# Nanobody edits against a Rothia TY-Chap domain protein

The target was the TY-Chap N-terminal domain-containing protein from Rothia.

Target sequence: MIWQEFEVHLFSTIINFTARTILIIGASNEQGKTGVPFAQFAGINALYGGNTDLVAAICGENVPEDMATFTPQQRDDLQQLGFTPSDDGMTWQRRLPWPAMSHVIWDTVRASTLRLRDIGGIESPDQLTYKAWRYPSNSTKNENDIGDKKLRIPELGIRREQQ

Starting nanobody, numbered sequentially rather than by an antibody scheme: QVQLQESGGGSVQAGGSLTLSCAASGYTFSLYTMGWFRQAPGKENEGVAAINTNYGATTYADSVKGRFTISRDNAKDTVYLRMNSLKPEDTAIYYCASSDSYILFWGTFQYWGQGTQVTVSS

The predicted pose of the binder on its target:
């Protein structure tokens, strides 16, 4: 798969994103697990009147397993895509009231490929894996709803991480 | 498979102190966030404290801020919750939790321990 196809697949995945869903995409490590650099999307409880906020995050500069250092131009590009570094330096993030406009979703896709392809030097999306889960509802009754720990997203077009 | 084991629960009188431990075992390669939740009888599960295991960034529930301290020992894949100035309303089952999430939110935790009882008597 080429990067343009991956971007379309990722856009389609994000536009249909639901509450309580976490998706992490990253370089496959030696153990077949989803590693660094990464991009992450999290559907969380809405703070602004929607049903969900979306948090998009990319691997930051202070992740010990990742050797990349962002250039001033790369930092400016991320800022133009609406991303800011987290306090702990682990991510650059953009938080969106959900649903969001299509161009905003595209900005999060571009930030992901900027981090994975351009900064991270990943030559092909085929070098990526994902993991995804849906965490339990906020209901704390005596329910055993633990969500879906191994959510499958075949439309993403990359491999799910190995068990 | 990630497994979390809590220890250090028990009974104390109000004003007392207790330290909980949570040891992570199995494959823990991507445990970037660990934390403590609690559930009192008849109440919803609530986040208490969480820590980023690489940089030590922390967050606390308002109800425990200044009284509880979360800390980590990455060499042992262990997190601690030091609880001081305990009150009867701190009585709950305390659960250790962890997440592969790089985003520090209460709702992102995916692995859970079995829980340890803390009882604070007046």
């Amino acid at each position: 798969m080429i990067w343009q196809e991956f971007e379309v697949h990722l856009f389609s995945t994000i536009i249909n994103f639901t509450a309580r869903t976490i998706l992490i995409i990253g370089a496959s490590n030696e153990q077949g697990k989803t590693g660094v650099p990464f991009a992450q999307f999290a559907g969380i409880n809405a703070l602004y009147g929607g049903n969900t906020d979306l948090v998009a995050a990319i691997c930051g500069e202070n992740v010990p397993e990742d050797m990349a250092t962002f250039t001033p131009q790369q930092r400016d590009d991320l800022q133009q895509l609406g991303f800011t570094p987290s306090d702990d330096g682990m991510t650059w993030q953009r938080r969106l009231p959900w649903p969001a406009m299509s161009h905003v979703i595209w900005d999060t896709v571009r930030a992901s490929t900027l981090r994975l392809r351009d900064i991270g030097g990943i030559e092909s999306p085929d070098q990526l894996t994902y993991k995804a889960w849906r965490y339990p509802s906020n209901s704390t009754k005596n329910e055993n709803d633990i969500g879906d720990k191994k959510l499958r997203i075949p439309e993403l077009g990359i491999r799910r991480e190995q068990q | 498979q990630v497994q979390l084991q809590e220890s250090g629960g028990g009974s104390v009188q109000a004003g007392g102190s207790l330290t909980l431990s949570c040891a992570a075992s199995g494959y823990t390669f991507s445990l970037y966030t660990m934390g403590w939740f609690r559930q009192a009888p008849g109440k919803e599960n609530e986040g208490v404290a969480a820590i980023n295991t690489n940089y030590g960034a922390t967050t606390y529930a308002d109800s425990v801020k200044g009284r509880f301290t979360i800390s980590r020992d990455n060499a042992k894949d262990t997190v601690y919750l030091r609880m001081n100035s305990l009150k009867p309303e701190d009585t709950a089952i305390y659960y250790c939790a962890s997440s592969d999430s790089y985003i520090l939110f209460w709702g992102t935790f995916q692995y859970w321990g079995q829980g340890t009882q803390v009882t604070v008597s007046s």

All structures and binding changes described here were computed, not measured.

## I103V

The first candidate, I103V in CDR3, was predicted to be harmful. Ile103 had rested against target Gln40, Val55 and Ala57, whereas the valine variant could not be placed reliably. Valine is one carbon shorter and may have underfilled this largely nonpolar patch. The starting nanobody remained the working design.

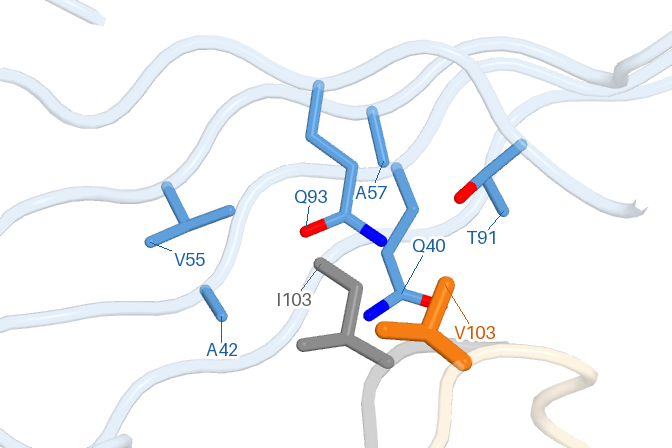
I103V near target Gln40, Val55 and Ala57, with the old side chain gray, the new one orange and target residues blue. Here and below, any dashes link polar atoms that lie close in one sampled model; the text counts only contacts that most of the models share.

## G107R

G107R, also in CDR3, was predicted to be harmful and was dropped. Gly107 had only grazed target Tyr135. With arginine the binding arrangement became uncertain, so the contacts did not show whether its charge or shape was at fault.

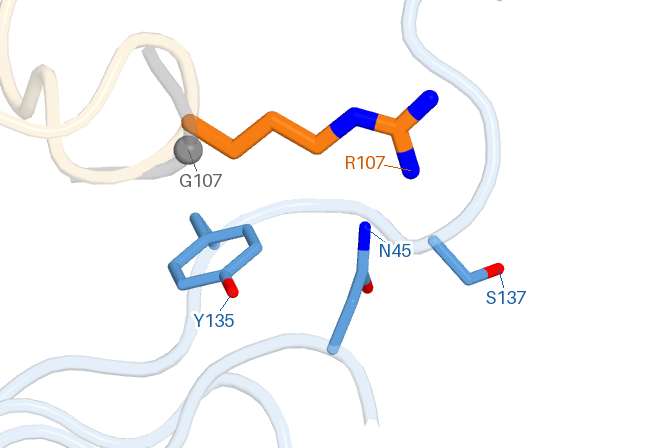
G107R beside target Asn45, Tyr135 and Ser137.

## G107S

The prediction for G107S was a harmful change, and glycine stayed. A small polar side chain now sat at the position bordering target Tyr135, but no dependable complex emerged. Bulk alone seemed an unlikely explanation.

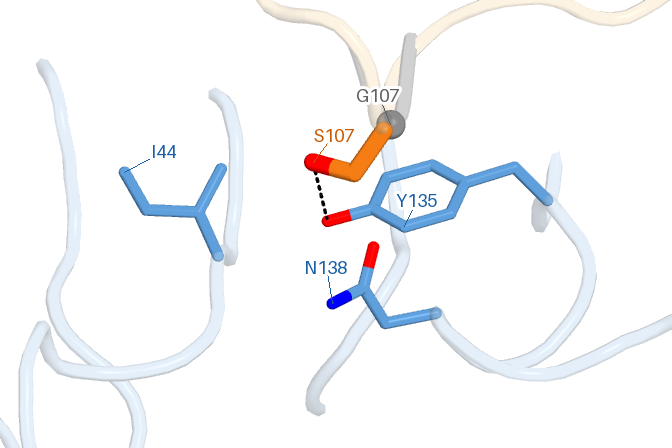
G107S with target Ile44, Tyr135 and Asn138.

## Y27I, N52K and Q110Y

Together, Y27I, N52K and Q110Y were predicted to be harmful, and none was kept. Tyr27 in CDR1 had lain against target Lys33, Asn52 in CDR2 had brushed Asp88 and Met90, and Gln110 in CDR3 had leaned on Trp133. The candidate's placement was uncertain, and no single edit could be blamed.

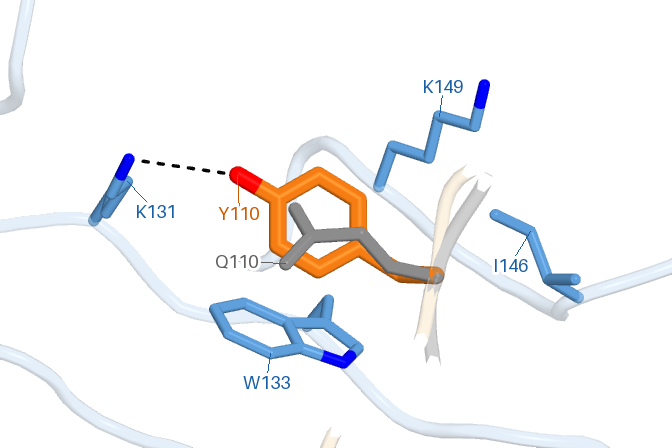
Q110Y near target Lys131, Trp133 and Lys149.

## F105L

Shrinking a CDR3 side chain with F105L was predicted to be harmful, so the edit was discarded. Phe105 had covered target Ile44 and Val55, while the leucine variant gave no trustworthy arrangement. Leucine may have offered less contact without adding any compensating interaction.

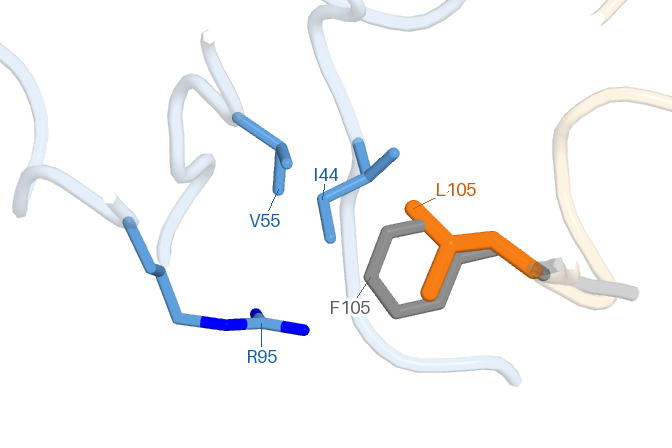
F105L alongside target Ile44, Val55 and Arg95.

## D100E

D100E in CDR3 was predicted to be helpful and entered the working design. Like the aspartate, Glu100 contacted target Lys131 and Trp133 and formed a salt bridge with Lys131. Its extra methylene may have eased that pairing, enough to outweigh a new approach to the similarly charged target Glu161.

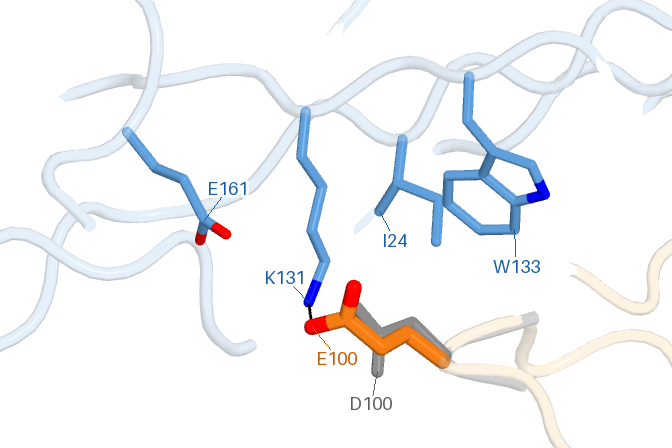
D100E among target Lys131, Trp133 and Glu161.

## S99H, Y102N and T108R

The CDR3 combination of S99H, Y102N and T108R was predicted to be very harmful and was rejected. Ser99 had only skimmed target Trp133. Tyr102, however, had contacted target Ile24, Phe38 and Met90, and Thr108 had met Ile22. Their backbones had hydrogen-bonded to target Gln40 and Trp133, respectively.

The candidate could not be positioned with confidence. Losing an aromatic ring from a hydrophobic patch was a plausible cause, though the edits were not separated.

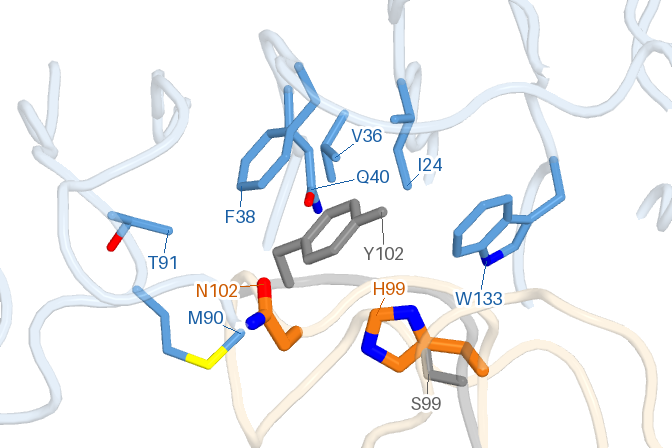
Y102N and S99H near target Ile24, Phe38 and Trp133, with the variant laid onto the earlier design's pose.

## Q110E

Q110E was predicted to be harmful and was not retained. Glu110 still lay against target Trp133, but close contact was lost between binder Glu100 and target Lys131, binder Ser101 and target Trp133, and binder Tyr102 and target Ile24. An added negative charge may have unsettled the neighboring part of CDR3.

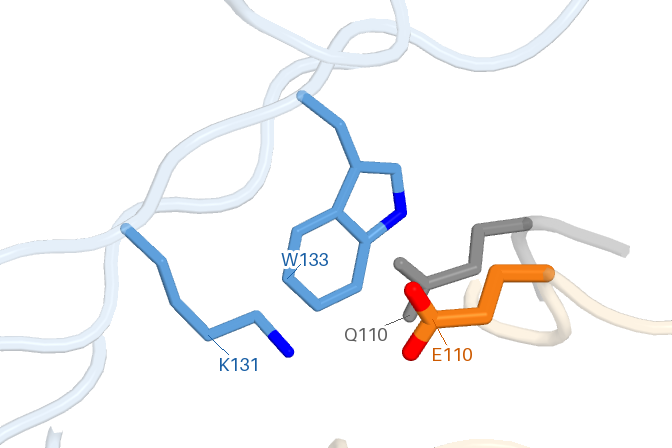
Q110E beside target Lys131 and Trp133.

## N52V, S101T and T108A

A very harmful effect was predicted for N52V, S101T and T108A together, leaving the working design unchanged. Asn52 had contacted target Met90, Ser101 had hydrogen-bonded to Gln40 and touched Trp133, and Thr108 had rested on Ile22. No reliable complex was obtained. Crowding by the added methyl at 101 or lost contact at 108 could each have contributed.

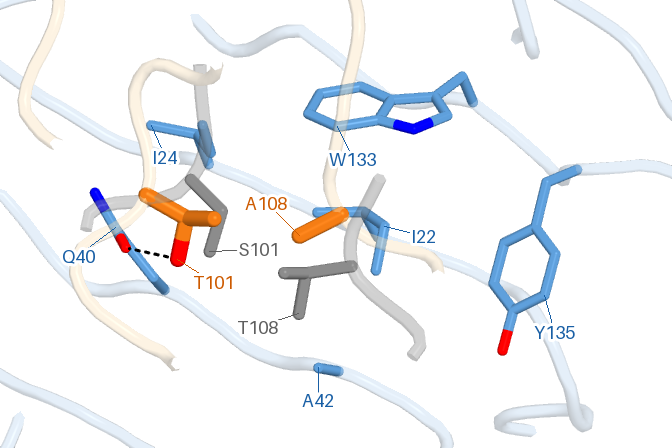
S101T and T108A near target Ile22, Gln40 and Trp133.

## G107L

G107L was predicted to be harmless but brought no clear gain, so it was not adopted. In the working design, the Gly107 backbone had hydrogen-bonded to target Tyr135. Leucine lacked that bond and instead nestled against target Ile44, Asn45 and Tyr135, perhaps an even trade. The position evidently had room for a larger residue.

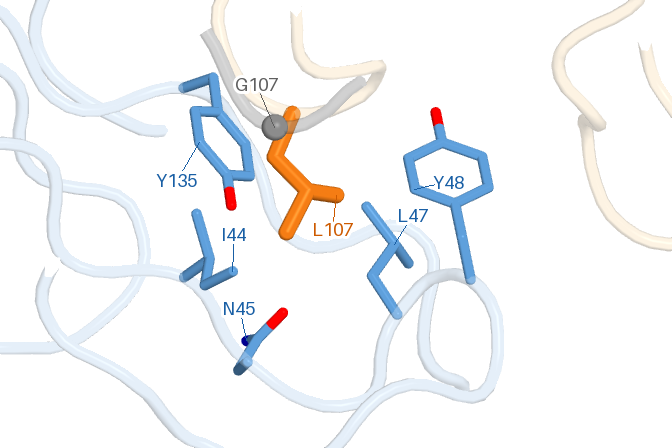
G107L with target Ile44, Asn45 and Tyr135.

## W106F

The CDR3 edit W106F was predicted to be helpful and was carried forward. Trp106 had made only glancing contact with target Leu47, and Phe106 had no persistent partner on the target. The contacts did not explain the gain, although a smaller ring may have suited the loop's conformation.

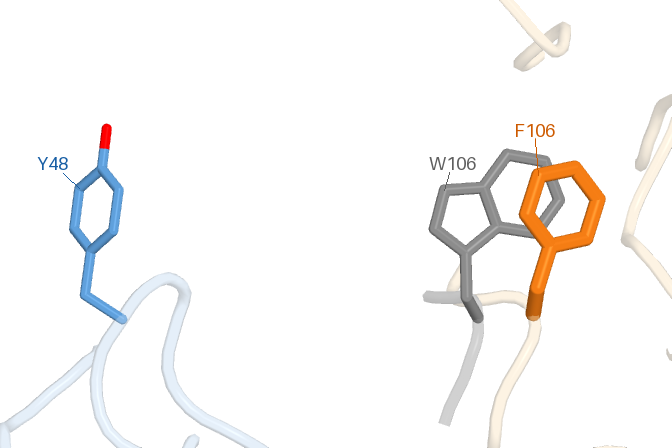
W106F near target Tyr48.

## F105E

F105E was predicted to be very helpful and joined the working design. Phe105 had by then been contacting only target Ile44. Glutamate preserved that contact and added a salt bridge to target Arg95. This suited a site where a nonpolar surface adjoins a positive charge, and it suggested what leucine had been unable to supply.

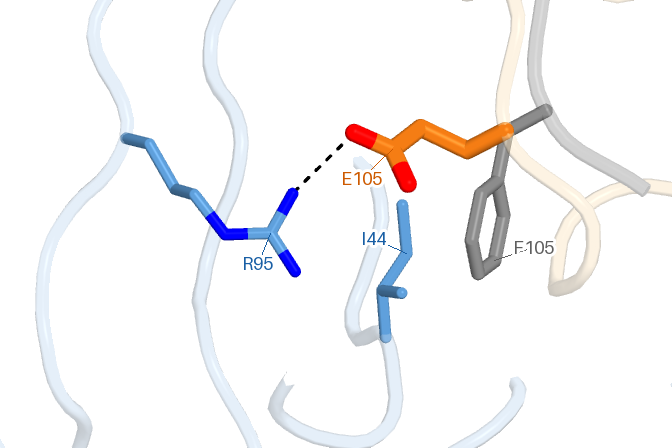
F105E beside target Ile44 and Arg95.

## S30G, N52S and G107E

As a set, S30G, N52S and G107E were predicted to be helpful, and all were kept. In CDR1, Gly30 gave up the faint contact of Ser30 with target Lys131. In CDR2, Ser52 still brushed target Asp88 but no longer Met90.

Gly107 had been only loosely adjacent to target Ile22, Ile44 and Tyr135. Glu107 settled against target Ile44, Asn45 and Tyr135, as leucine had, and also hydrogen-bonded to the backbone and side chain of that asparagine. These bonds were a plausible source of the gain, but G107E was not tested alone.

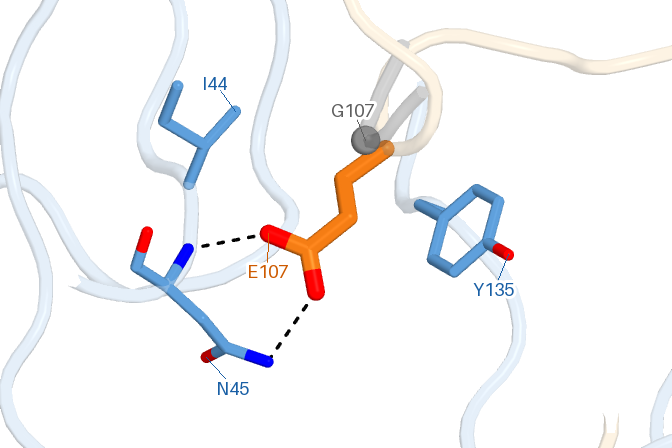
G107E among target Ile44, Asn45 and Tyr135.

## T108H

T108H was predicted to be very harmful, and threonine was retained. His108 kept both the contact with target Ile22 and the backbone hydrogen bond to target Trp133. The differences appeared in CDR2, where Tyr55 lost its hydrogen bonds to target Asn62 and its contact with Pro64.

Binder Ser52 and Ala57 gained interactions with target Asp88, and binder Asn54 bonded to the Asn62 backbone, apparently without making up the loss. The bulkier ring may have shifted how the whole nanobody sat.

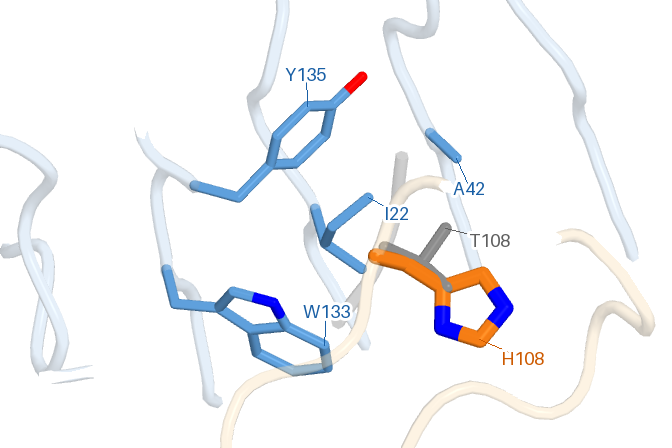
T108H near target Ile22, Trp133 and Tyr135.

## I103M

The candidate carrying I103M was predicted to be harmful and was set aside. Met103 kept the contacts with target Gln40, Val55 and Ala57 and extended to Phe41, Ala42 and Ala56, while binder Tyr32 gained closer contact with target Glu65. However, the backbone hydrogen bond from position 103 to Gln40 disappeared. Taken with the valine result, this suggested that the site favored isoleucine's particular length and branching.

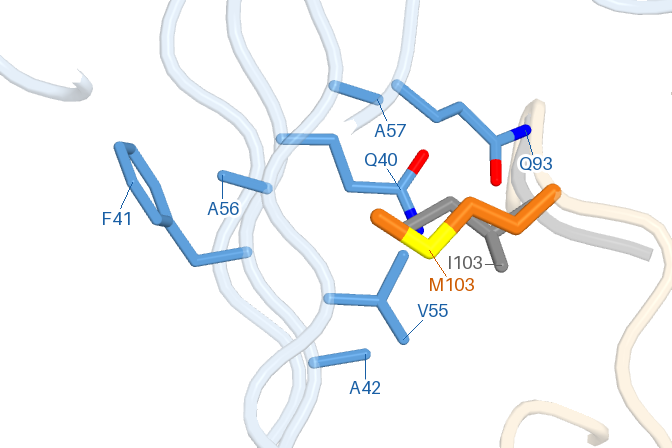
I103M with target Gln40, Ala42, Val55 and Ala57.

## Y32L

In CDR1, Y32L was predicted to be harmful, so tyrosine stayed. Tyr32 had hydrogen-bonded to target Glu65. Leucine has no side-chain donor and made no lasting contact with the target, which probably accounted for the loss.

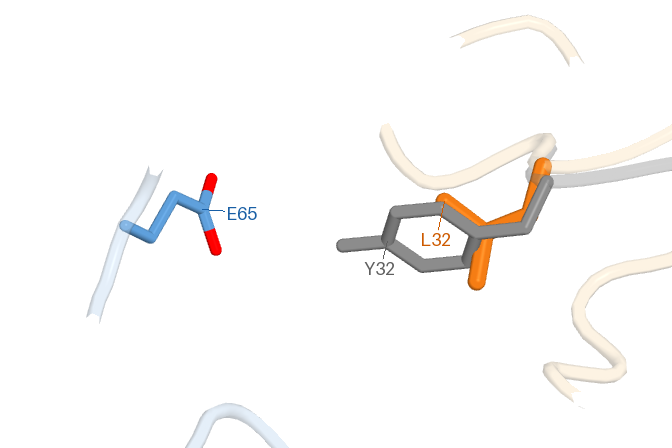
Y32L beside target Glu65.

## N54A

N54A in CDR2 was predicted to be harmless, with no clear advantage, and was not taken up. Ala54 touched target Pro64 and Met90 just as Asn54 had, suggesting that the amide contributed little. Elsewhere, the backbone of binder Asn45 gained a hydrogen bond to target Asn138.

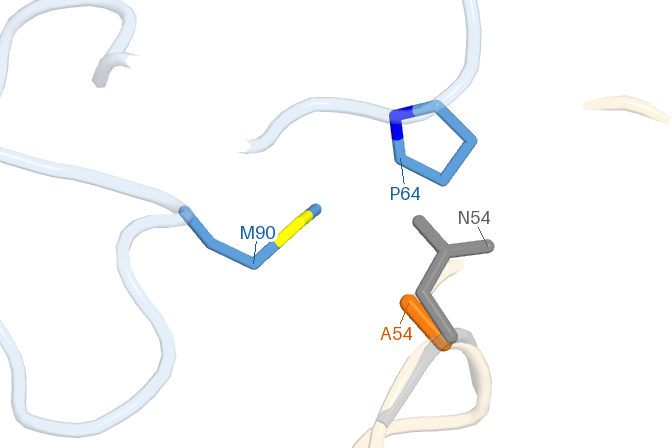
N54A near target Pro64 and Met90.

## The final design

The best design overall carried S30G, N52S, D100E, F105E, W106F and G107E. Its interface was modelled with confidence, and it was predicted to bind far better than the starting nanobody.

Final sequence: QVQLQESGGGSVQAGGSLTLSCAASGYTFGLYTMGWFRQAPGKENEGVAAISTNYGATTYADSVKGRFTISRDNAKDTVYLRMNSLKPEDTAIYYCASSESYILEFETFQYWGQGTQVTVSS

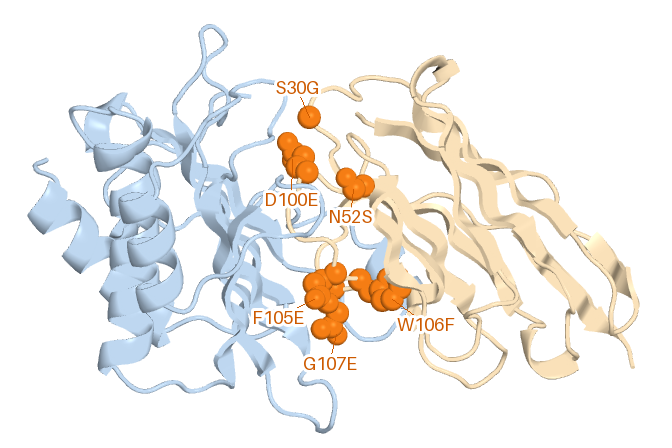
The whole final complex, with the target pale blue, the binder pale orange and side chains that differ from the start as orange spheres.

## What the predictions favored

CDR3 carried most of the interface. The predictions favored glutamate at binder positions 100 and 105, paired with target Lys131 and Arg95. Glutamate at 107, bonded to target Asn45, was also favored, though only as part of a combined edit. Among these, the favored design kept isoleucine at 103 against target Val55 and Ala57, and compact threonine at 108 against Ile22. It also kept Ser101 bonded to target Gln40, aromatic Tyr102 against Ile24 and Phe38, and neutral Gln110 on Trp133.

Outside CDR3, the predictions favored a hydrogen-bond donor at binder position 32 for target Glu65. Binder Tyr55, never edited, bonded to target Asn62, and framework Gln39, Asn45 and Trp112 met target Thr140, Ser139 and Tyr135, respectively. Binder position 54 tolerated alanine, and phenylalanine was preferred to tryptophan at 106.

The edits to avoid, by these predictions, were valine or methionine at 103, leucine at 32 or 105, arginine or serine at 107, histidine at 108 and glutamate at 110. Negative charge appeared to help where it gained a specific partner, and touching more of the target was not enough on its own.